A surface that mixes greasy and charged side chains poses a double problem: a binder has to cover the nonpolar patches without stranding the neighbouring charges away from water. This site on a putative pre-16S rRNA nuclease was such a surface, with isoleucines, valines and a methionine lying among arginines and aspartates.

The target sequence was: MLERIIGLDVGDKWLGVALSDPMGIIARPLVVLERRDDFSDSETVIKLVNEYQAGKVVIGLPRLMSGHIGNQAEHVQHFASQVASLTDVPVLFQDERFSTADAQEIMKTNRKKKKAFFKQRDDAVAAAVILQDFLDQNRPAGGFS

The starting design, a 79-residue minibinder, was: SEERKKKIIKDFIESFKTVKDTLVIFTDYQAKKIRERHKGKGDKEQLLKDLRDLKADFEEKFKQNVKNLAKSYGEALAQ

Folding the sequences together gives this model.
């Protein structure tokens, strides 16, 4: 039984990674990776899937405030299809309407004050927010009998 | 079976510690977002209301996450 879930925040320069607990209840930030190219990054994701025995990969899908799919979302969809081609583990999307703008605004306001919690935390925090939203929305009805 | 139970308990303890740390991170993240929206507006009462609402929301999420962890891991130990 696959229990953990990996969450991804796919950016132009950075790949934020989050991981759930073994029962898929809570998400935590895991790591931030520098983007190289879709194939190499997909192989890295597969290594993480195998290392943590993840049963799903959840990728944030950014939308514009208008609801349109922009260029960033198209790049994310392409990356997700590459990951899906390398594994039998389900690759799913989580809608994130404000992810890019909100994350960028907050990082500007606290960058210098939070050296101990800095850059790696911020990008991986975005991935953890995405993953936690997925876990909360997809919890089985009736809970955990 | 004893090895299985020890692993479940270890995973629960690690996950429980993670809930507190994650709550702090998420709350800090959202509080800064709220303060930036209100910067320079002078509506102090709306700022305080938004921060109170944020605190209440994350306290509820913390309680729910702890409850869900305890139930899920408790059921696994009972098997």
């Amino acid at each position: 039984m696959l229990e953990r879930i990996i969450g991804l925040d796919v950016g132009d320069k950075w790949l934020g990674v989050a991981l759930s607990d073994p029962m898929g209840i809570i998400a935590r930030p895991l790591v931030v990776l520098e983007r190289r190219d879709d194939f190499s990054d997909s192989e890295t994701v597969i290594k993480l899937v195998n290392e943590y025995q993840a049963g799903k990969v959840v990728i944030g899908l950014p939308r514009l405030m208008s609801g349109h799919i922009g260029n960033q979302a198209e790049h994310v969809q392409h990356f997700a299809s590459q990951v899906a081609s390398l594994t039998d583990v389900p690759v799913l999307f989580q809608d994130e309407r404000f992810s890019t703008a909100d994350a960028q605004e907050i990082m500007k306001t606290n960058r210098k004050k939070k050296k101990a919690f800095f850059k790696q935390r911020d990008d991986a925090v975005a991935a953890a927010v995405i993953l936690q939203d997925f876990l909360d929305q997809n919890r089985p009805a009736g809970g955990f009998s | 079976s004893e090895e299985r139970k020890k692993k479940i308990i270890k995973d629960f303890i690690e996950s429980f510690k993670t809930v507190k740390d994650t709550l702090v991170i998420f709350t800090d993240y959202q509080a800064k977002k709220i303060r930036e929206r209100h910067k320079g507006k002078g509506d102090k009462e709306q700022l305080l209301k938004d921060l109170r609402d944020l605190k209440a929301d994350f306290e509820e999420k913390f309680k729910q996450n702890v409850k869900n962890l305890a139930k899920s891991y408790g059921e696994a130990l009972a098997q």

The binder's first helix ran from a target loop around Pro22 and Ile26 to a target helix carrying Val125 and Val129, while its second helix also met the loop. All structures and binding effects described here were predicted, and none was measured. Each design made one substitution in the running best, initially the starting design.

The first design changed binder glutamate 75 to glutamine, at a second-helix position with no lasting target contact. Computed binding stayed about level, and the substitution was not kept. Gln75 only grazed the target's Gly143 and Phe144, suggesting that the charge here mattered little.

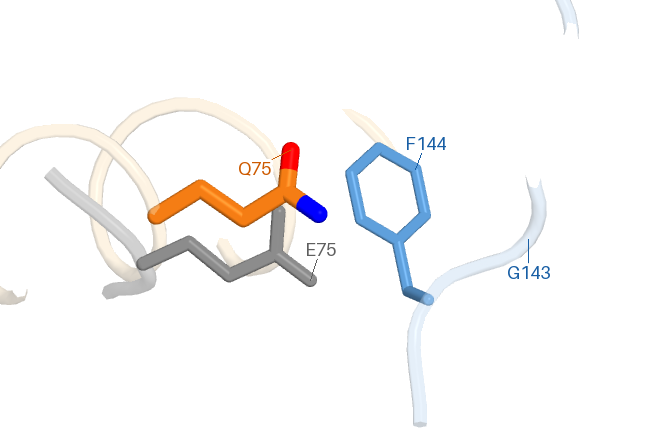
Glutamate 75 to glutamine near target Gly143 and Phe144, with the old binder laid onto the new pose, the old side chain gray, the new one orange and target residues blue. The close-ups each come from a single predicted structure, whose polar contacts are dashed; the text follows the consensus of the predictions, so the two can differ.

At the same position, another design took binder glutamate 75 to proline. Computed binding went down, so glutamate stayed. No reliable pose emerged. Proline lacks the backbone NH that helical hydrogen bonding needs, so it may have distorted the second helix.

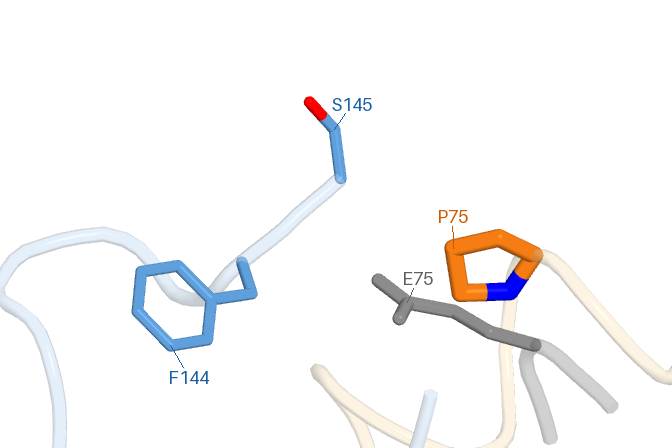
Glutamate 75 to proline, with target Phe144 and Ser145.

In the first helix, changing binder aspartate 11 to asparagine altered a side chain that rested against target Pro22. The result was a predicted loss, and aspartate was retained. The variant could not be placed with confidence. Since the two residues are nearly the same size, the carboxylate itself probably mattered.

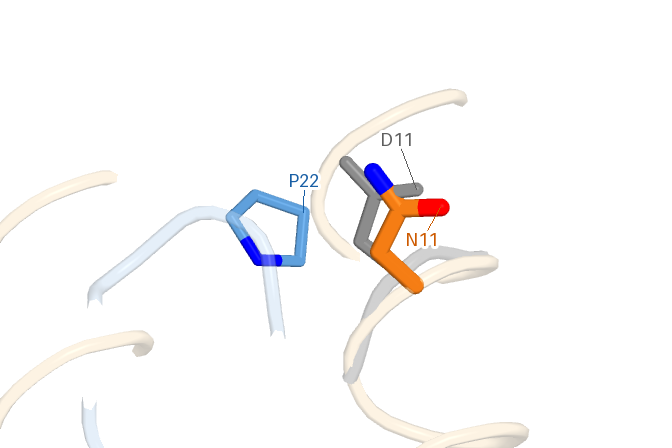
Aspartate 11 to asparagine beside target Pro22, with the variant laid onto the earlier pose.

Changing binder alanine 76 to glycine removed a second-helix methyl group that brushed target Met23. Computed binding went down, and the design was dropped. Its pose was uncertain, perhaps because flexible glycine supports a helix less well than alanine.

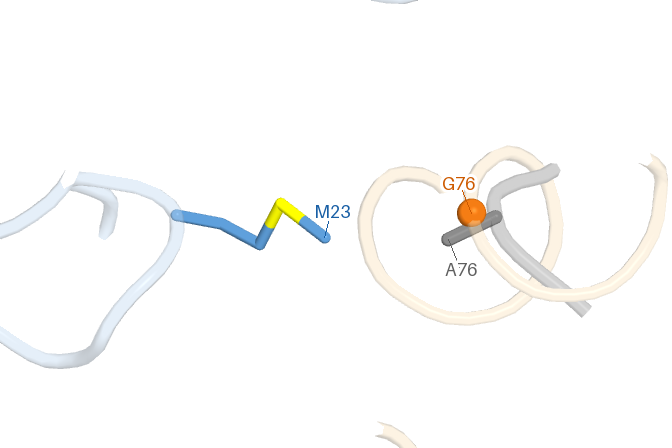
Alanine 76 to glycine near target Met23, overlaid on the earlier pose.

The next design took binder serine 15 to alanine, where the first helix lightly touched target Asp21, Pro22 and Ile26. Computed binding went up, making this the running best. Ala15 settled against target Asp21. Alanine likely helped by favoring the helix and sparing the cost of partly burying a hydroxyl.

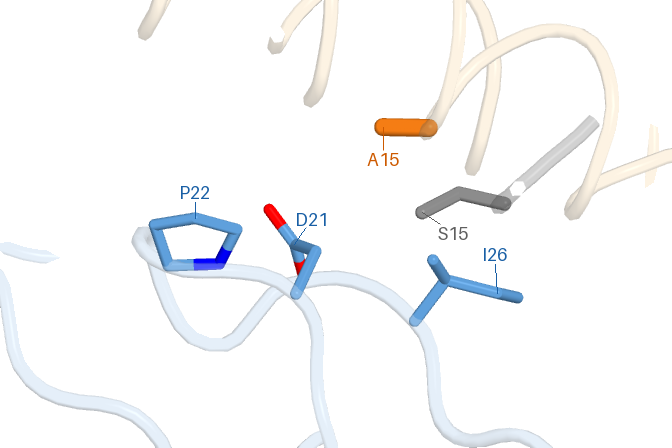
Serine 15 to alanine, with target Asp21, Pro22 and Ile26.

In the second helix, binder phenylalanine 58 to glutamate replaced a ring that had no consistent partner on the target. A large predicted gain followed, and the substitution was carried forward. Glu58 formed a salt bridge with target Arg97, and the binder shifted its pose. Charge pairing was a plausible cause, though the repositioning may also have contributed.

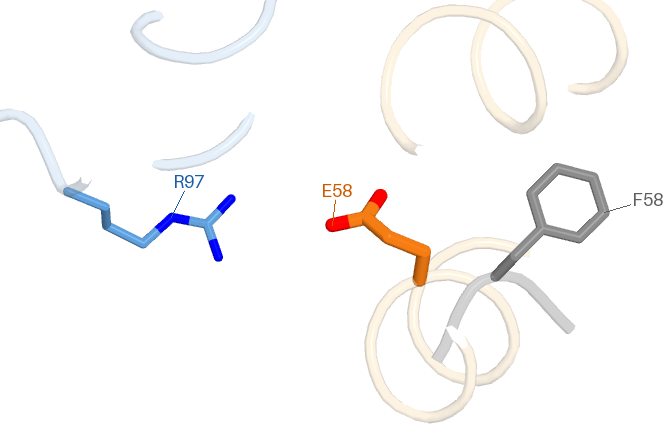
Phenylalanine 58 to glutamate, with target Arg97.

Binder tyrosine 29 to arginine exchanged a first-helix ring that lay across target Asp122, Val125, Ala126 and Val129. Computed binding went down, so tyrosine remained. Of those target residues, Arg29 held only Val125 and Ala126. Binder Lys32 also lost its salt bridge to target Asp122, although binder Ser72 gained contact with target Ile25. A broad ring probably covered this largely nonpolar patch better than a flexible, charged chain.

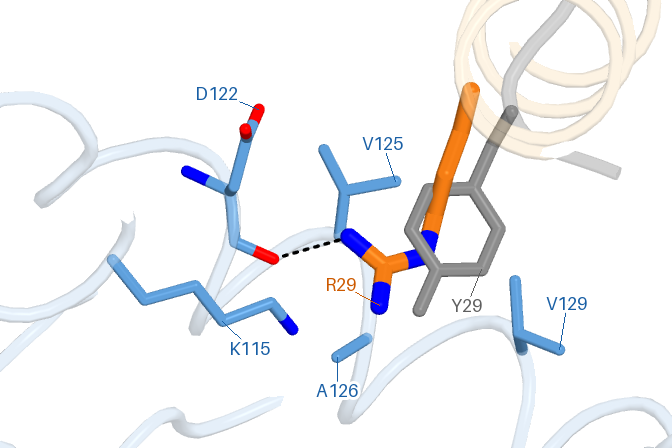
Tyrosine 29 to arginine, with target Asp122, Val125, Ala126 and Val129.

Changing binder tyrosine 73 to histidine altered a second-helix residue that hydrogen-bonded to target Asp21 and leaned on target Met23. This brought a predicted loss and was set aside. His73 preserved the methionine contact but not the hydrogen bond, presumably because it lacked tyrosine's reach.

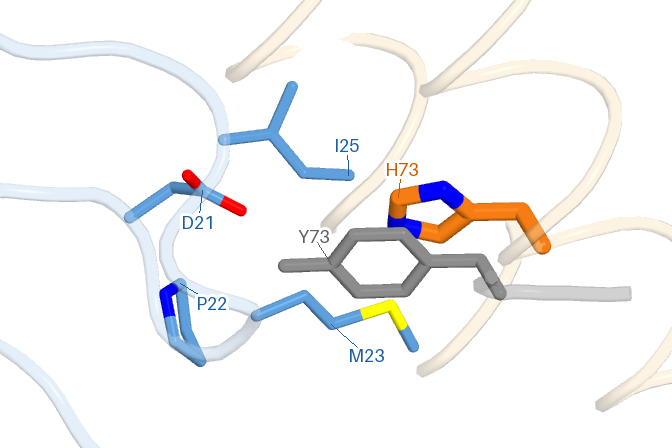
Tyrosine 73 to histidine, with target Asp21, Pro22, Met23 and Ile25.

Another design took binder tyrosine 73 to glycine, at the same contact with target Asp21 and Met23. Computed binding went down sharply, and tyrosine again stayed. Gly73 scarcely reached the methionine, and the pose moved. Binder Phe12 and Glu14 picked up contacts, including a salt bridge from Glu14 to target Arg4, while binder Ile25, Phe26 and Tyr29 lost packing against the target helix. The tyrosine thus seemed to help position the whole binder.

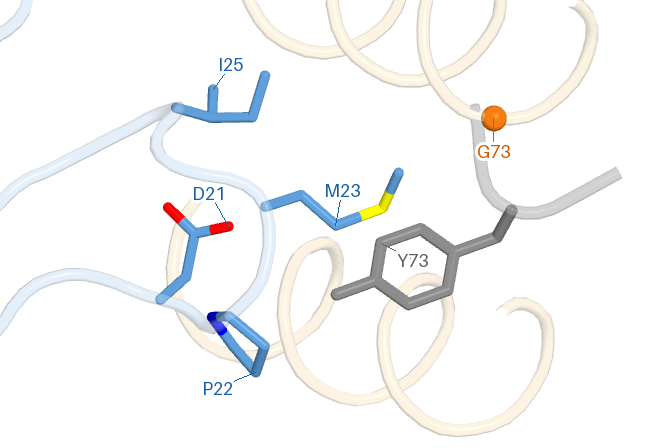
Tyrosine 73 to glycine, with target Asp21, Pro22, Met23 and Ile25.

Binder isoleucine 34 to leucine reshaped a first-helix side chain that sat against target Phe98. Computed binding hardly moved, leaving the running best unchanged. Leu34 made no persistent target contact, which suggested that the original contact contributed little.

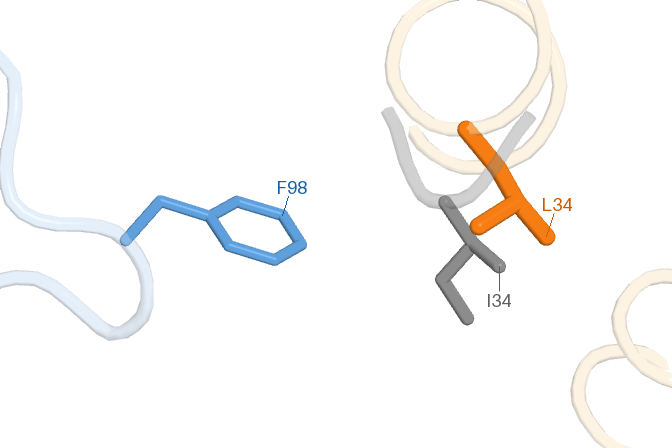
Isoleucine 34 to leucine, with target Phe98.

In the second helix, binder leucine 69 to serine replaced a residue nestled against target Ile25 and Ile26. The predicted loss was large, and leucine was retained. Ser69 only skimmed the isoleucines, and the pose shifted. Binder Asn68 left target Arg139, while binder Glu14 gained a salt bridge to target Arg28. A small polar side chain was probably a poor cover for this greasy patch.

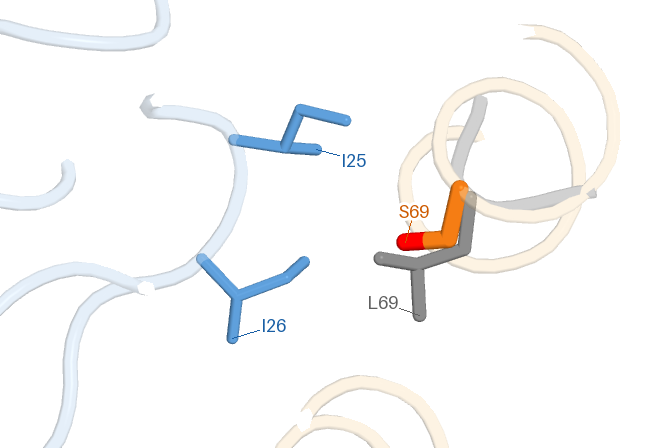
Leucine 69 to serine at target Ile25 and Ile26, with the old binder laid onto the new pose.

Binder glutamine 30 to leucine changed a first-helix residue that hydrogen-bonded to target Arg97 and touched target Phe98 and Val129. Computed binding went up, and this design became the running best. Leu30 gave up the hydrogen bond and lay against target Arg97 and Phe98. The arginine's hydrocarbon stem and the aromatic ring likely suited a nonpolar neighbour better than an amide.

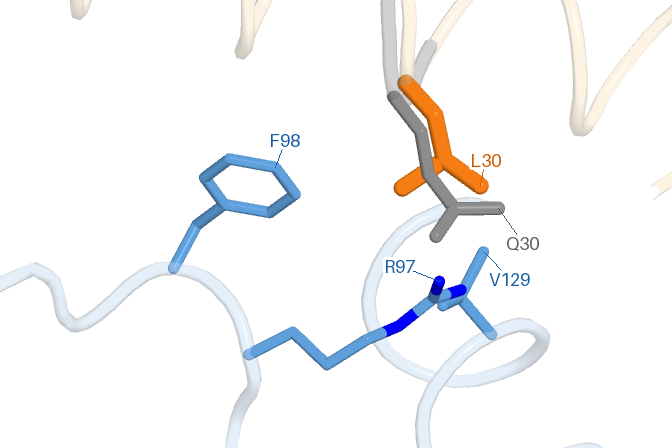
Glutamine 30 to leucine, with target Arg97, Phe98 and Val129.

Changing binder aspartate 11 to glutamate lengthened the side chain resting on target Pro22 while preserving its charge. It produced a large predicted loss and was not kept. With no dependable pose, contacts could not explain the result. Taken with the asparagine design, it suggested that both length and charge mattered here.

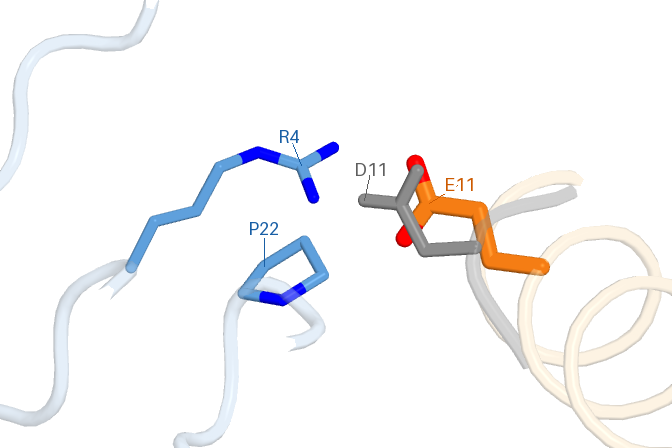
Aspartate 11 to glutamate near target Arg4 and Pro22, overlaid on the earlier pose.

Binder lysine 17 to glutamate reversed a first-helix charge that had no regular contact with the target. There was no clear predicted gain or loss, so lysine stayed. Glu17 likewise found no partner, as expected for a position outside the interface.

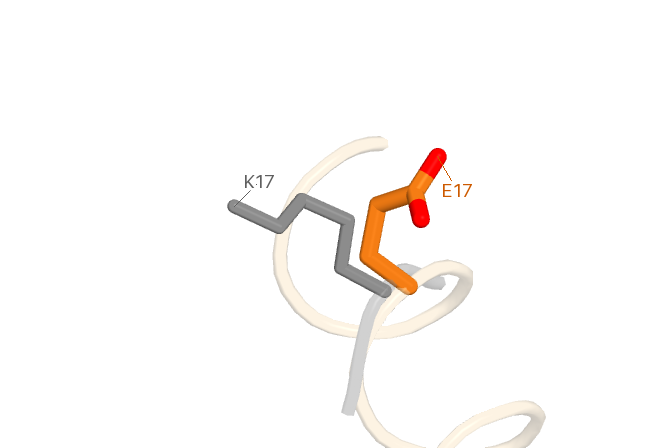
Lysine 17 to glutamate, with no target residue close enough to be drawn.

Back in the second helix, binder alanine 76 to tryptophan enlarged the residue that brushed target Met23. Computed binding went down steeply, and the design was dropped. No trustworthy pose was obtained. Since glycine had also lost ground, this position may have needed a residue that was both small and helix-favoring.

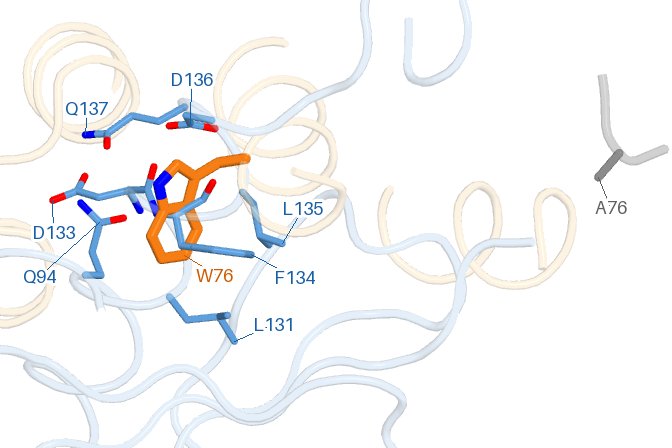
Alanine 76 to tryptophan, overlaid on the earlier pose, with target residues including Asp133, Phe134 and Asp136.

Binder asparagine 68 to histidine altered a second-helix residue lying against target Arg139. Computed binding was essentially unchanged, and asparagine remained. His68 kept that contact and added a hydrogen bond to the arginine, which may only have replaced one previously made with water.

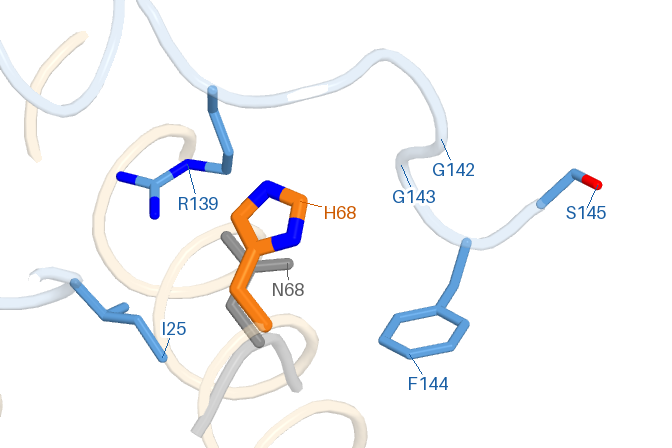
Asparagine 68 to histidine, with target residues including Ile25, Arg139 and Phe144.

The overall best design combined serine 15 to alanine, phenylalanine 58 to glutamate and glutamine 30 to leucine. It showed a large predicted gain over the start, with a confidently modelled interface.

Its sequence was: SEERKKKIIKDFIEAFKTVKDTLVIFTDYLAKKIRERHKGKGDKEQLLKDLRDLKADEEEKFKQNVKNLAKSYGEALAQ

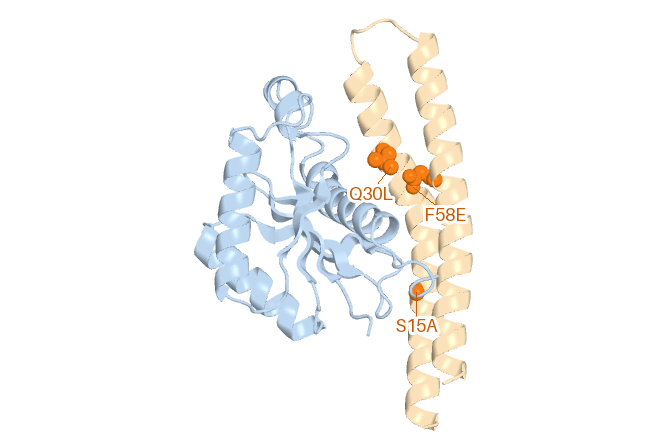
The final complex, with the target pale blue, the binder pale orange and side chains that differ from the start as orange spheres.

The predictions favored a binder that held both the target loop and the target helix. At the loop, they preferred a hydrophobic Leu69 over target Ile25 and Ile26, and a Tyr73 long enough to hydrogen-bond to target Asp21 while covering target Met23. Nearby, the binder did best with a small Ala15 and a short, acidic Asp11. Along the target helix, binder Ile25, Phe26 and Tyr29 supplied broad packing, though only Tyr29 was varied.

Around target Arg97 and Phe98, the predictions favored nonpolar leucine at binder position 30 and glutamate at 58. The Glu58 salt bridge was not among the final design's contacts, however, so its lasting role was uncertain.

Computed binding argued against shrinking binder Leu69 or Tyr73, trading Tyr29 for arginine, or replacing Asp11 even with a close relative. The predictions also favored keeping proline out of binder position 75, and both glycine and bulky tryptophan out of position 76.